The surface covered by the binder is a largely helical face of a bacterial globin, together with the loop at its N terminus. Alanines and larger hydrophobic residues lie there among acidic and basic side chains. The binder is a nanobody of 122 residues.

Target sequence: MRPLDDQDLYATIGEDGFARLVAAFYRQVPGDDILGPMYPPHDLPGAEARLRDFLVGRFGGPPRYVEQRGHPRLRMRHMPFVVDARARDRWVSLMTRALDDTALPPDADALLRAFFEAVATHMINRE

Starting nanobody: QVQLVETGGGLVQAGGSLRLSCAASGNISIFNALGWYRQAPGKQRELVAAIYASGSTKYADSVQGRFTISRDNAKNAVYLQMNSLTPEDTAVYFCNAIEIYPSEGFRIDSYWGQGTQVTVSS

Modelled complex:
């Protein structure tokens, strides 16, 4: 099997894979001393759905996020809450734990992990 | 285009060790991930180990504790130290690099070496 290309990821882990990953991330957010205060409590389900829909569309699934919110480049400029080094590091830490907890196939895990680190790093460098 | 060349493969007896090296034609500090894959006869290629720009690593369950991936940016090289080898580790081992381009919508490019054979005899 060749390594996954980013457009094959949805076919590999499905809607359920992204939903489980994003749910695992957001379960940690209310209790986190850095990221928790950045989210309005009533909007946590909305934030979860937006991140899930973004990832689904980015990696070969239905383009629900783009149809509702426009092109990904504007979204990538302000990937949620990654505006300083402390928030970036915590976001990556919680997303890394979510990846570990979701136990996706190793090829999918490797690609997503590299992607999340790249996105987080890019947001800091654009400050 | 970056070129990756693997060396260090060969024949080794079970229980032995090998160290694979992957030399890059360019600066490896730009890669978001570097990794080793393997393909055994009649099987699909699988991830063995990855190392990320952060320094974190990921290993296949079958090699955890026996294999160690590392990188040396000054030498533009990636290594796989393989200990306690078994015949099930017999495969062609490939070096892989992932580069992500934020200015192009986070486009992902993947680069591959030609592979090096590792054969573990009982």
């Amino acid at each position: 099997m060749r390594p996954l290309d980013d457009q094959d990821l949805y076919a590999t882990i499905g809607e359920d894979g992204f939903a489980r990953l994003v749910a695992a991330f957001y379960r940690q957010v209310p209790g986190d001393d850095i990221l928790g205060p950045m989210y309005p409590p009533h909007d946590l389900p909305g934030a979860e759905a937006r991140l899930r829909d973004f990832l689904v569309g980015r990696f070969g699934g239905p383009p629900r996020y783009v149809e509702q919110r426009g092109h990904p480049r504007l979204r990538m400029r302000h990937m949620p809450f990654v505006v300083d080094a402390r928030a970036r590091d915590r976001w990556v830490s919680l997303m890394t734990r979510a990846l570990d907890d979701t136990a996706l196939p190793p090829d999918a895990d490797a690609l997503l992990r590299a992607f999340f680190e790249a996105v987080a790093t890019h947001m800091i460098n654009r400050e | 285009q970056v070129q990756l060349v693997e060396t260090g493969g060969g024949l080794v007896q079970a229980g032995g060790s090998l160290r694979l090296s992957c030399a890059a034609s360019g600066n490896i500090s730009i890669f978001n991930a570097l990794g080793w894959y393997r393909q055994a006869p009649g099987k699909q290629r699988e991830l063995v180990a990855a190392i990320y720009a952060s320094g974190s690593t990921k290993y296949a369950d079958s090699v955890q504790g026996r294999f160690t991936i590392s990188r040396d940016n000054a030498k533009n090289a990636v290594y796989l130290q393989m200990n306690s080898l078994t015949p099930e580790d017999t495969a062609v081992y490939f070096c892989n690099a992932i580069e992500i381009y934020p200015s192009e919508g986070f486009r992902i490019d993947s680069y591959w070496g030609q592979g090096t054979q590792v054969t573990v005899s009982s």

Residues are numbered sequentially along each chain, not by an antibody scheme. Every structure and outcome here is a computed prediction, untested by experiment. Each variant is built on, and compared with, the working design, meaning the best one so far.

## Variant 1: P102V

Pro102, in the binder's CDR3, rests against the target's His122, and P102V replaces it with valine. The variant underperforms in silico and is discarded. No reliable binding pose emerges, so the new contacts are unknown. Proline restricts the backbone, and it may hold this loop in a shape that valine does not maintain.

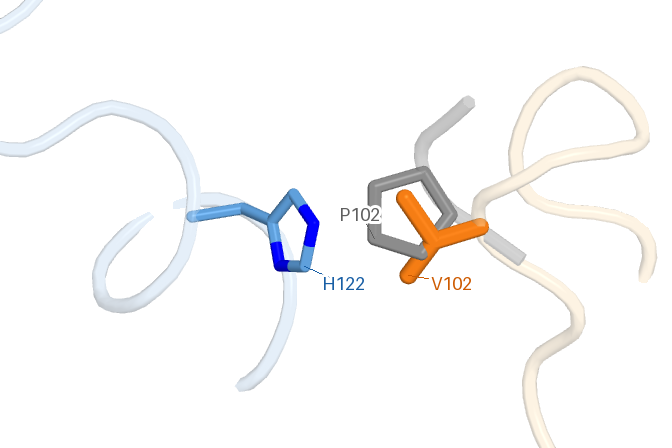
P102V beside the target's His122, with the old side chain in gray, the new one in orange and the target in blue. Dashes in these pictures mark polar contacts in a single prediction; the text counts only contacts that most of the models share.

## Variant 2: A33L/I98L/G105S

The binder's Ala33, in CDR1, only grazes the target's Ala114. In CDR3, Ile98 has no lasting contact and Gly105 brushes the target's Arg58. The predicted effect of A33L/I98L/G105S is positive, and all three substitutions enter the working design.

Leu33 now packs against the target's Ala110 and Ala114, while the other two positions engage no more than before. Alanines leave room on a helix surface that leucine could fill, although this variant cannot apportion the credit.

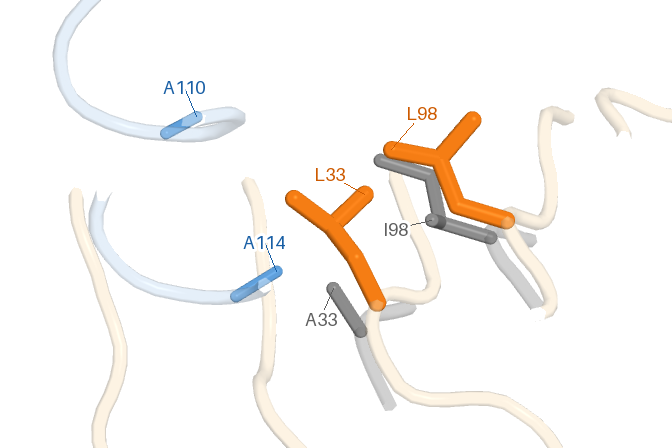
A33L and I98L, with the target's Ala110 and Ala114.

## Variant 3: Y101T/S105G

Y101T/S105G changes CDR3's Tyr101, which has no consistent target contact, and restores glycine in place of Ser105, which skims the target's Arg58. This variant outperforms the working design in silico and replaces it.

Gly105 makes a backbone hydrogen bond to Arg58, and the binder's Lys58 comes against the target's Arg113. Thr101 stays off the target. The starting glycine lacked this bond, so the surrounding substitutions may have adjusted the loop.

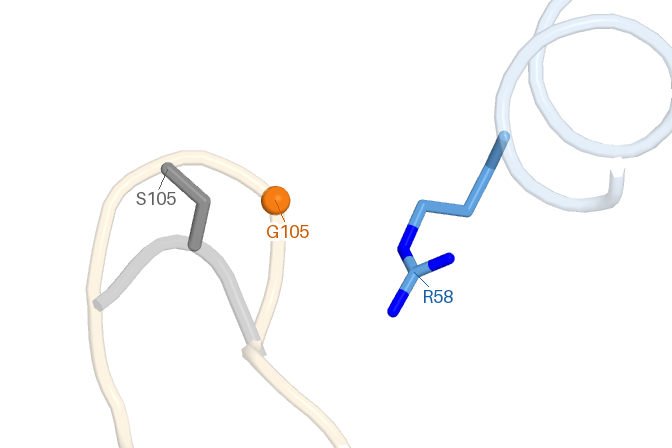
S105G next to the target's Arg58.

## Variant 4: L33I/Y52R/I108Q

L33I/Y52R/I108Q alters three packing residues of the binder. Leu33 covers the target's Ala110 and Ala114, CDR2's Tyr52 lies on those alanines and Arg113, and CDR3's Ile108 meets Asp6 and Leu111. The predicted effect is strongly negative, and the variant is dropped.

It has no dependable pose. Arginine at 52 would put positive charge near Arg113, and glutamine at 108 would bring a polar group to Leu111. Either could hurt, as could the altered branching at 33.

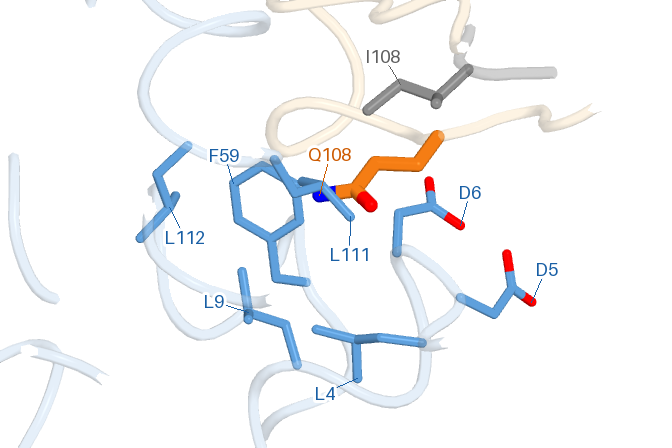
I108Q laid onto the working design's pose, near target residues including Asp6, Phe59 and Leu111.

## Variant 5: I100A

Ile100 of CDR3 sits against the target's Ala114, Phe115 and Ala118, and I100A trims it to a methyl group. In silico, the variant underperforms by a wide margin, so isoleucine stays. The complex can no longer be modelled with confidence. As this is a single substitution, it suggests that hydrophobic bulk here anchors the nanobody.

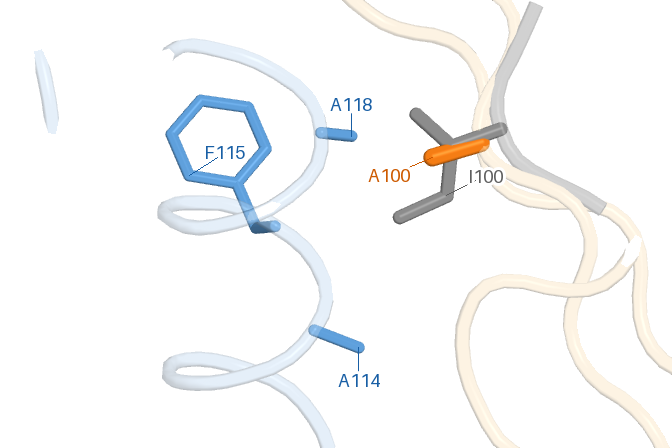
I100A with the target's Ala114, Phe115 and Ala118.

## Variant 6: N32V/Y52K/S54N

In the binder, CDR1's Asn32 lightly touches the target's Ala114 and Ala118, Tyr52 spans Ala110, Arg113 and Ala114, and CDR2's Ser54 hydrogen-bonds to Glu117. N32V/Y52K/S54N has a large negative predicted effect and is set aside.

The pose is uncertain. As in variant 4, a cation replaces the ring beside Arg113, which may be unfavorable, but the other substitutions could be responsible too.

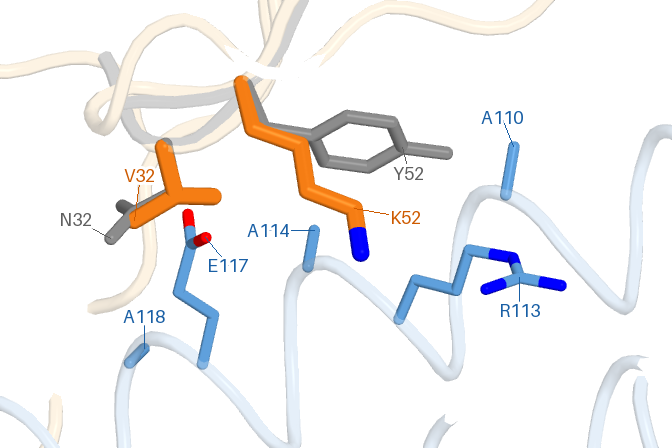
Y52K and N32V laid onto the working design's pose, near the target's Ala110, Arg113, Ala114, Glu117 and Ala118.

## Variant 7: Y52F

Y52F removes just the hydroxyl from the binder's Tyr52, which lies over the target's Ala110, Arg113 and Ala114. The variant outperforms in silico and becomes the working design.

Phe52 keeps the same partners, so the contacts alone do not explain the gain. The ring may suit the alanine methyls and arginine's hydrocarbon stem without the cost of partly burying a polar group.

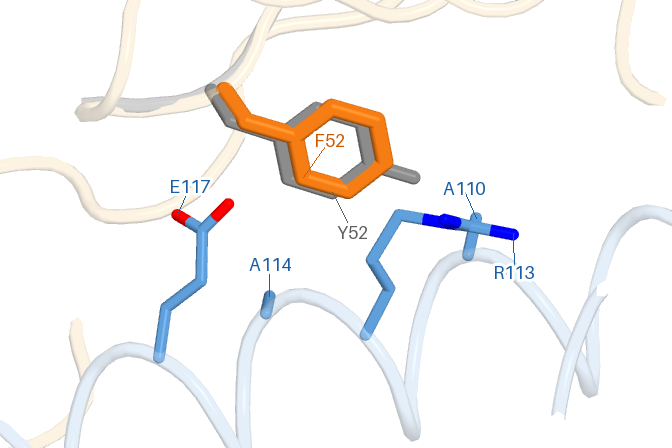
Y52F with the target's Ala110, Arg113, Ala114 and Glu117.

## Variant 8: N32Y/F52I/S54Q

N32Y/F52I/S54Q replaces the binder's Asn32, which grazes the target's Ala114 and Ala118, Phe52, which covers Ala110, Arg113 and Ala114, and Ser54, which bonds to Glu117. The predicted effect is negative, and the working design stands.

The contacts nevertheless spread. Tyr32 packs on the target's Ala114, Glu117, Ala118 and Thr121, Ile52 additionally reaches Glu117, and Gln54 meets Glu117 with packing and a backbone hydrogen bond. The binder's Phe106 gains the target's Met76, but its Ile100 loses Phe115. Added bulk may be shifting that anchor out of place.

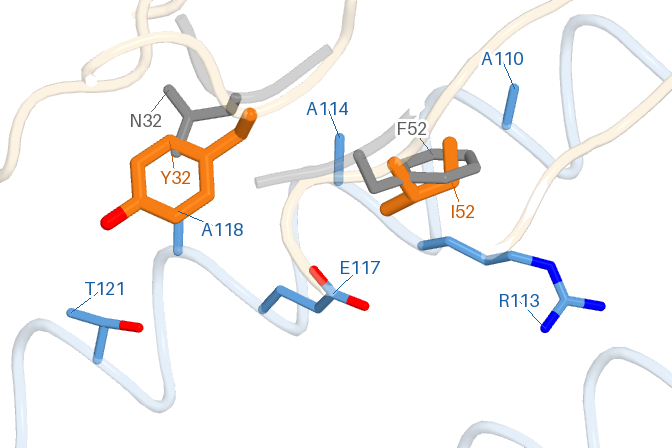
F52I and N32Y along the target helix from Ala110 to Thr121.

## Variant 9: L33H/F52I/S54I

The binder's Leu33 and Phe52 share the target's Ala110 and Ala114, with Phe52 also on Arg113, while Ser54 bonds to Glu117. L33H/F52I/S54I underperforms badly in silico and is not kept.

No trustworthy pose is available. Histidine brings polarity to the alanines, position 52 loses its flat ring, and isoleucine at 54 offers glutamate no side-chain hydrogen bond. Any of these might contribute.

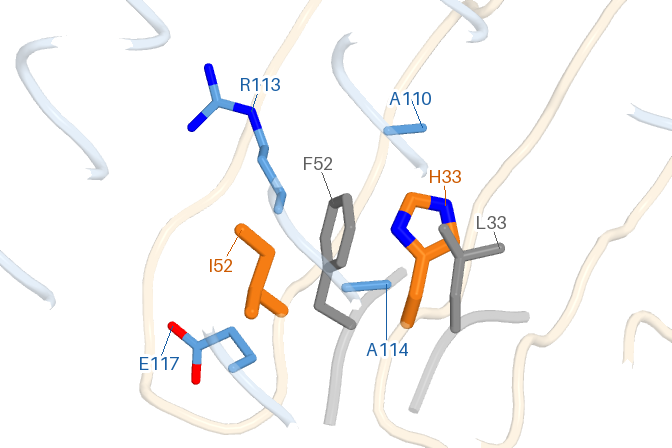
F52I and L33H with the target's Ala110, Arg113, Ala114 and Glu117.

## Variant 10: K58Y/G105A/I108R

The binder's Lys58, in CDR2, sits near the like-charged Arg113 of the target. Its Gly105 bonds through the backbone to Arg58, and its Ile108 touches Asp6. For K58Y/G105A/I108R the predicted effect is negative, so none is carried forward.

Tyr58 packs on the target's Pro106, and Ala105 keeps the backbone bond. Arg108 reaches Phe59 and forms a salt bridge with Asp6, but also approaches the target's Arg58. Elsewhere, the binder's Leu98 gains Leu111 while Leu33 loses Ala114. The new repulsion and lost packing may outweigh the salt bridge.

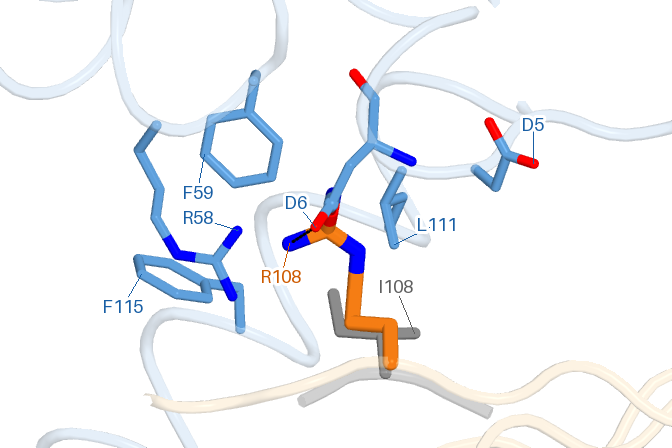
I108R among target residues including Asp6, Arg58 and Phe59.

## Variant 11: S54N/I108L

S54N/I108L makes two conservative changes, at the binder's Ser54, hydrogen-bonded to the target's Glu117, and Ile108, packed on Asp6. The variant falls far short of the working design in silico and is rejected.

Leu108 retains Asp6 and adds Leu111, whereas Asn54 hardly reaches Glu117. The lost hydrogen bond is a plausible cause, though leucine's different shape cannot be excluded.

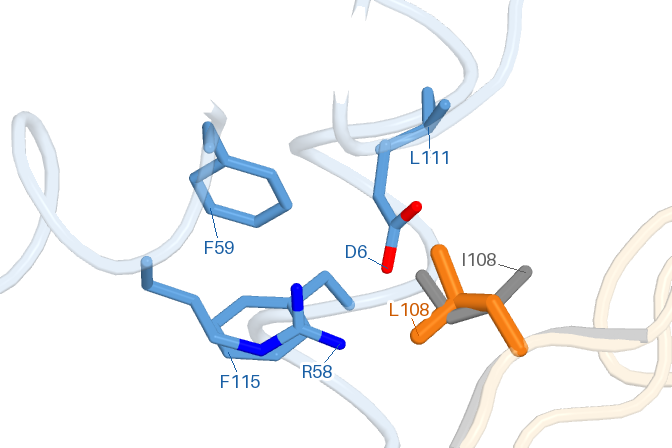
I108L near target residues including Asp6, Phe59 and Leu111.

## Variant 12: L33T/F52L

L33T/F52L shrinks the two binder side chains covering the target's Ala110 and Ala114, of which Phe52 also lies on Arg113. The predicted effect is sharply negative, and both residues stay as they were.

Thr33 makes only glancing contact with the alanines, and Leu52 keeps Arg113 and Ala114 but loses Ala110. Together they probably leave this patch underfilled.

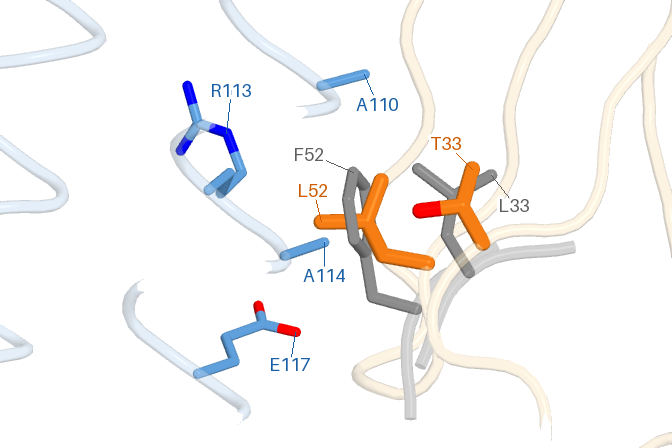
F52L and L33T with the target's Ala110, Arg113, Ala114 and Glu117.

## Variant 13: G105N/F106H

Gly105 and Phe106 of CDR3 both make backbone hydrogen bonds to the target's Arg58, and Phe106 also nestles against Phe115, Val119 and His122. G105N/F106H performs about equally in silico, which leaves the working design unchanged.

Asn105 only brushes Arg58. His106 keeps its backbone bond and its packing on Phe115 and Val119, while exchanging His122 for the target's Phe54. A smaller, more polar ring seems acceptable here, at least in this pairing.

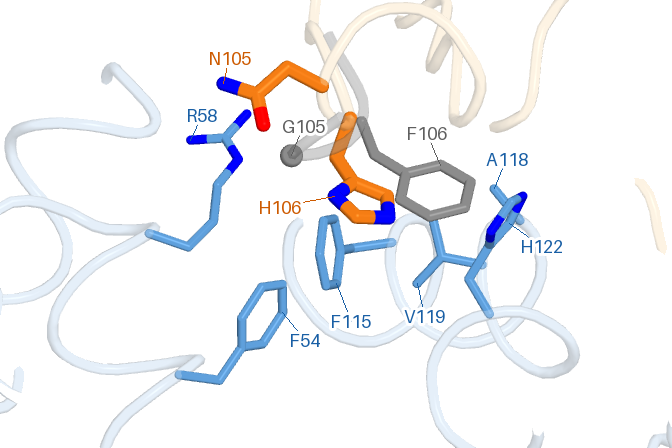
F106H and G105N near target residues including Phe54, Arg58, Phe115, Val119 and His122.

## Variant 14: N32I

N32I puts a hydrophobic side chain in place of the binder's Asn32, which just skims the target's Ala114 and Ala118. The variant underperforms heavily in silico, so asparagine remains.

Ile32 packs on Ala114, Glu117 and Ala118, and the binder's Phe106 picks up the target's Met76. These gains do not account for the result. Asparagine may support the shape of CDR1, or suit the nearby glutamate better, which would also fit the valine and tyrosine variants.

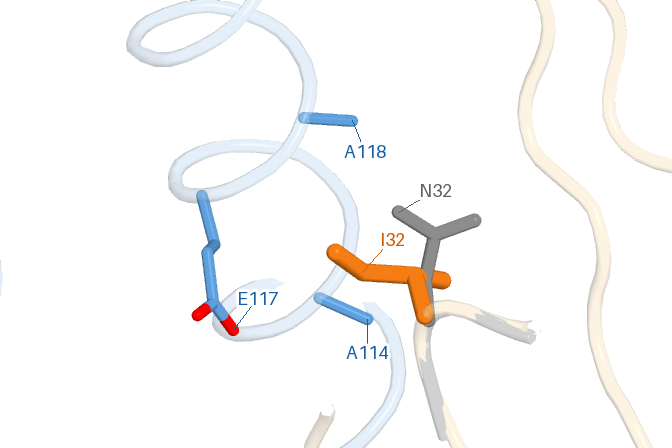
N32I with the target's Ala114, Glu117 and Ala118.

## Variant 15: L33A

L33A returns the binder's Leu33, packed on the target's Ala110 and Ala114, to the original alanine. The predicted effect is negative, and leucine is retained. Ala33 loses Ala110 and scarcely meets Ala114. This isolates one substitution from variant 2 and supports the idea that leucine helps by filling the space over the alanines.

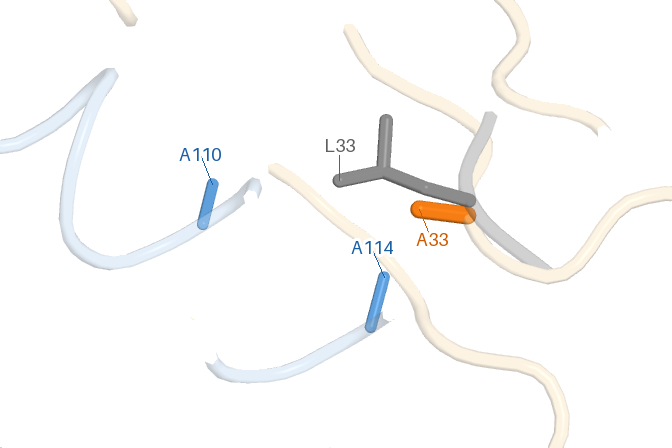
L33A with the target's Ala110 and Ala114.

## Variant 16: F106Y/R107F

The binder's Phe106 lies against the target's Phe115, Val119 and His122, with its backbone bonded to Arg58, which neighboring Arg107 only grazes. F106Y/R107F has a severely negative predicted effect and is abandoned.

The variant finds no convincing pose. Tyrosine's hydroxyl may not fit the mostly hydrophobic site, or losing Arg107 may disturb CDR3.

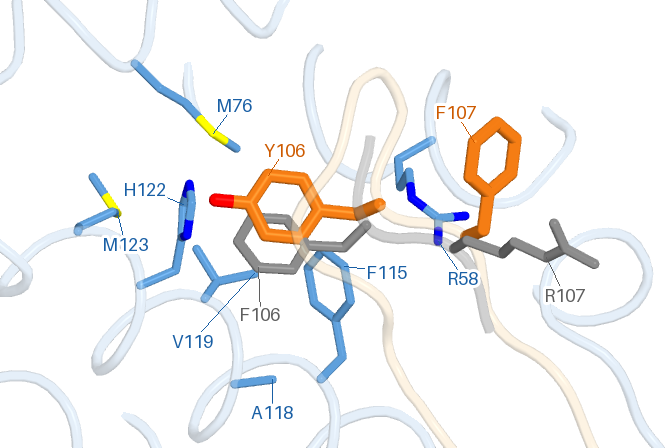
F106Y and R107F near target residues including Arg58, Met76, Phe115, Val119 and His122.

## Variant 17: S56H

S56H enlarges CDR2's Ser56, which makes faint contact with the target's Glu117. The variant underperforms in silico, and serine is kept. His56 has no stable target contact, although the binder's framework Arg45 gains a salt bridge to the target's Asp107. The contacts offer no clear reason for the decline.

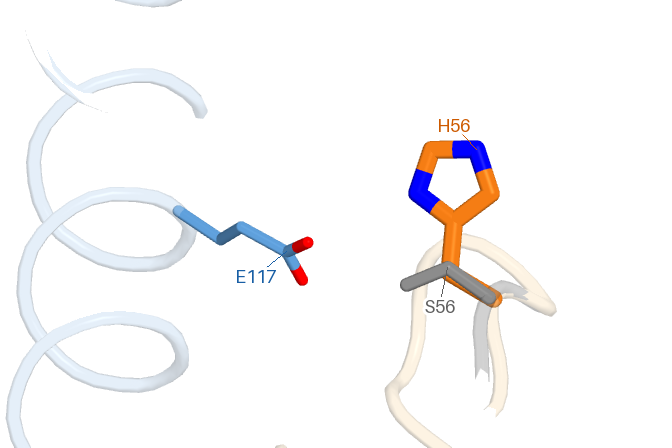
S56H near the target's Glu117.

## The resulting design

The best design overall is variant 7, which carries A33L/Y52F/I98L/Y101T relative to the start. It far outperforms the starting nanobody in silico, and its interface is predicted with confidence.

Final nanobody: QVQLVETGGGLVQAGGSLRLSCAASGNISIFNLLGWYRQAPGKQRELVAAIFASGSTKYADSVQGRFTISRDNAKNAVYLQMNSLTPEDTAVYFCNALEITPSEGFRIDSYWGQGTQVTVSS

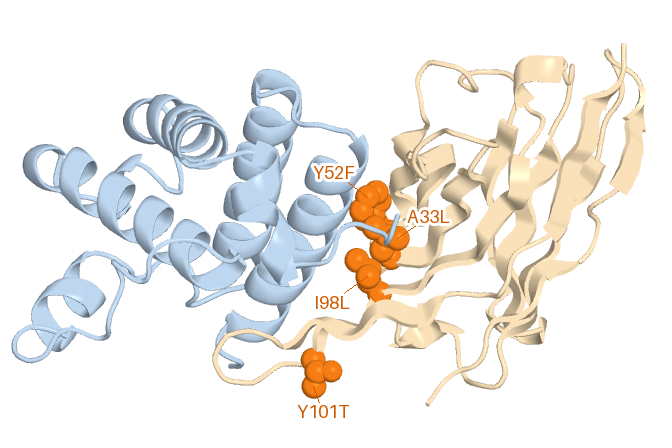
The final complex, with the target in pale blue, the binder in pale orange and the side chains that differ from the start as orange spheres.

## What this target wants

The predictions favor well-fitted hydrophobic side chains along the target helix from Ala110 to His122. In the binder, that means leucine at 33 and phenylalanine at 52 over Ala110 and Ala114, isoleucine at 100 against Phe115 and Ala118, and proline at 102 beside His122. Single substitutions support each choice. Position 106 appears to suit a ring without a hydroxyl, either phenylalanine or possibly histidine.

The favored polar contacts run from Ser54 to the target's Glu117, and from the backbone at 105 and 106 to its Arg58. The binder's Ile108 and framework Gln44, Arg45 and Trp112 cover the target's N-terminal region, while Leu47 rests on its Pro106.

The predictions argue against shrinking positions 33 and 100, and against larger or more hydrophobic replacements for Asn32 and Ser56. More tentatively, since these came in combinations, they disfavor positive charge at 52, aliphatic substitutes for that ring, and replacing Ser54 or Ile108. Extra contacts, even a salt bridge, do not by themselves bring better predicted binding.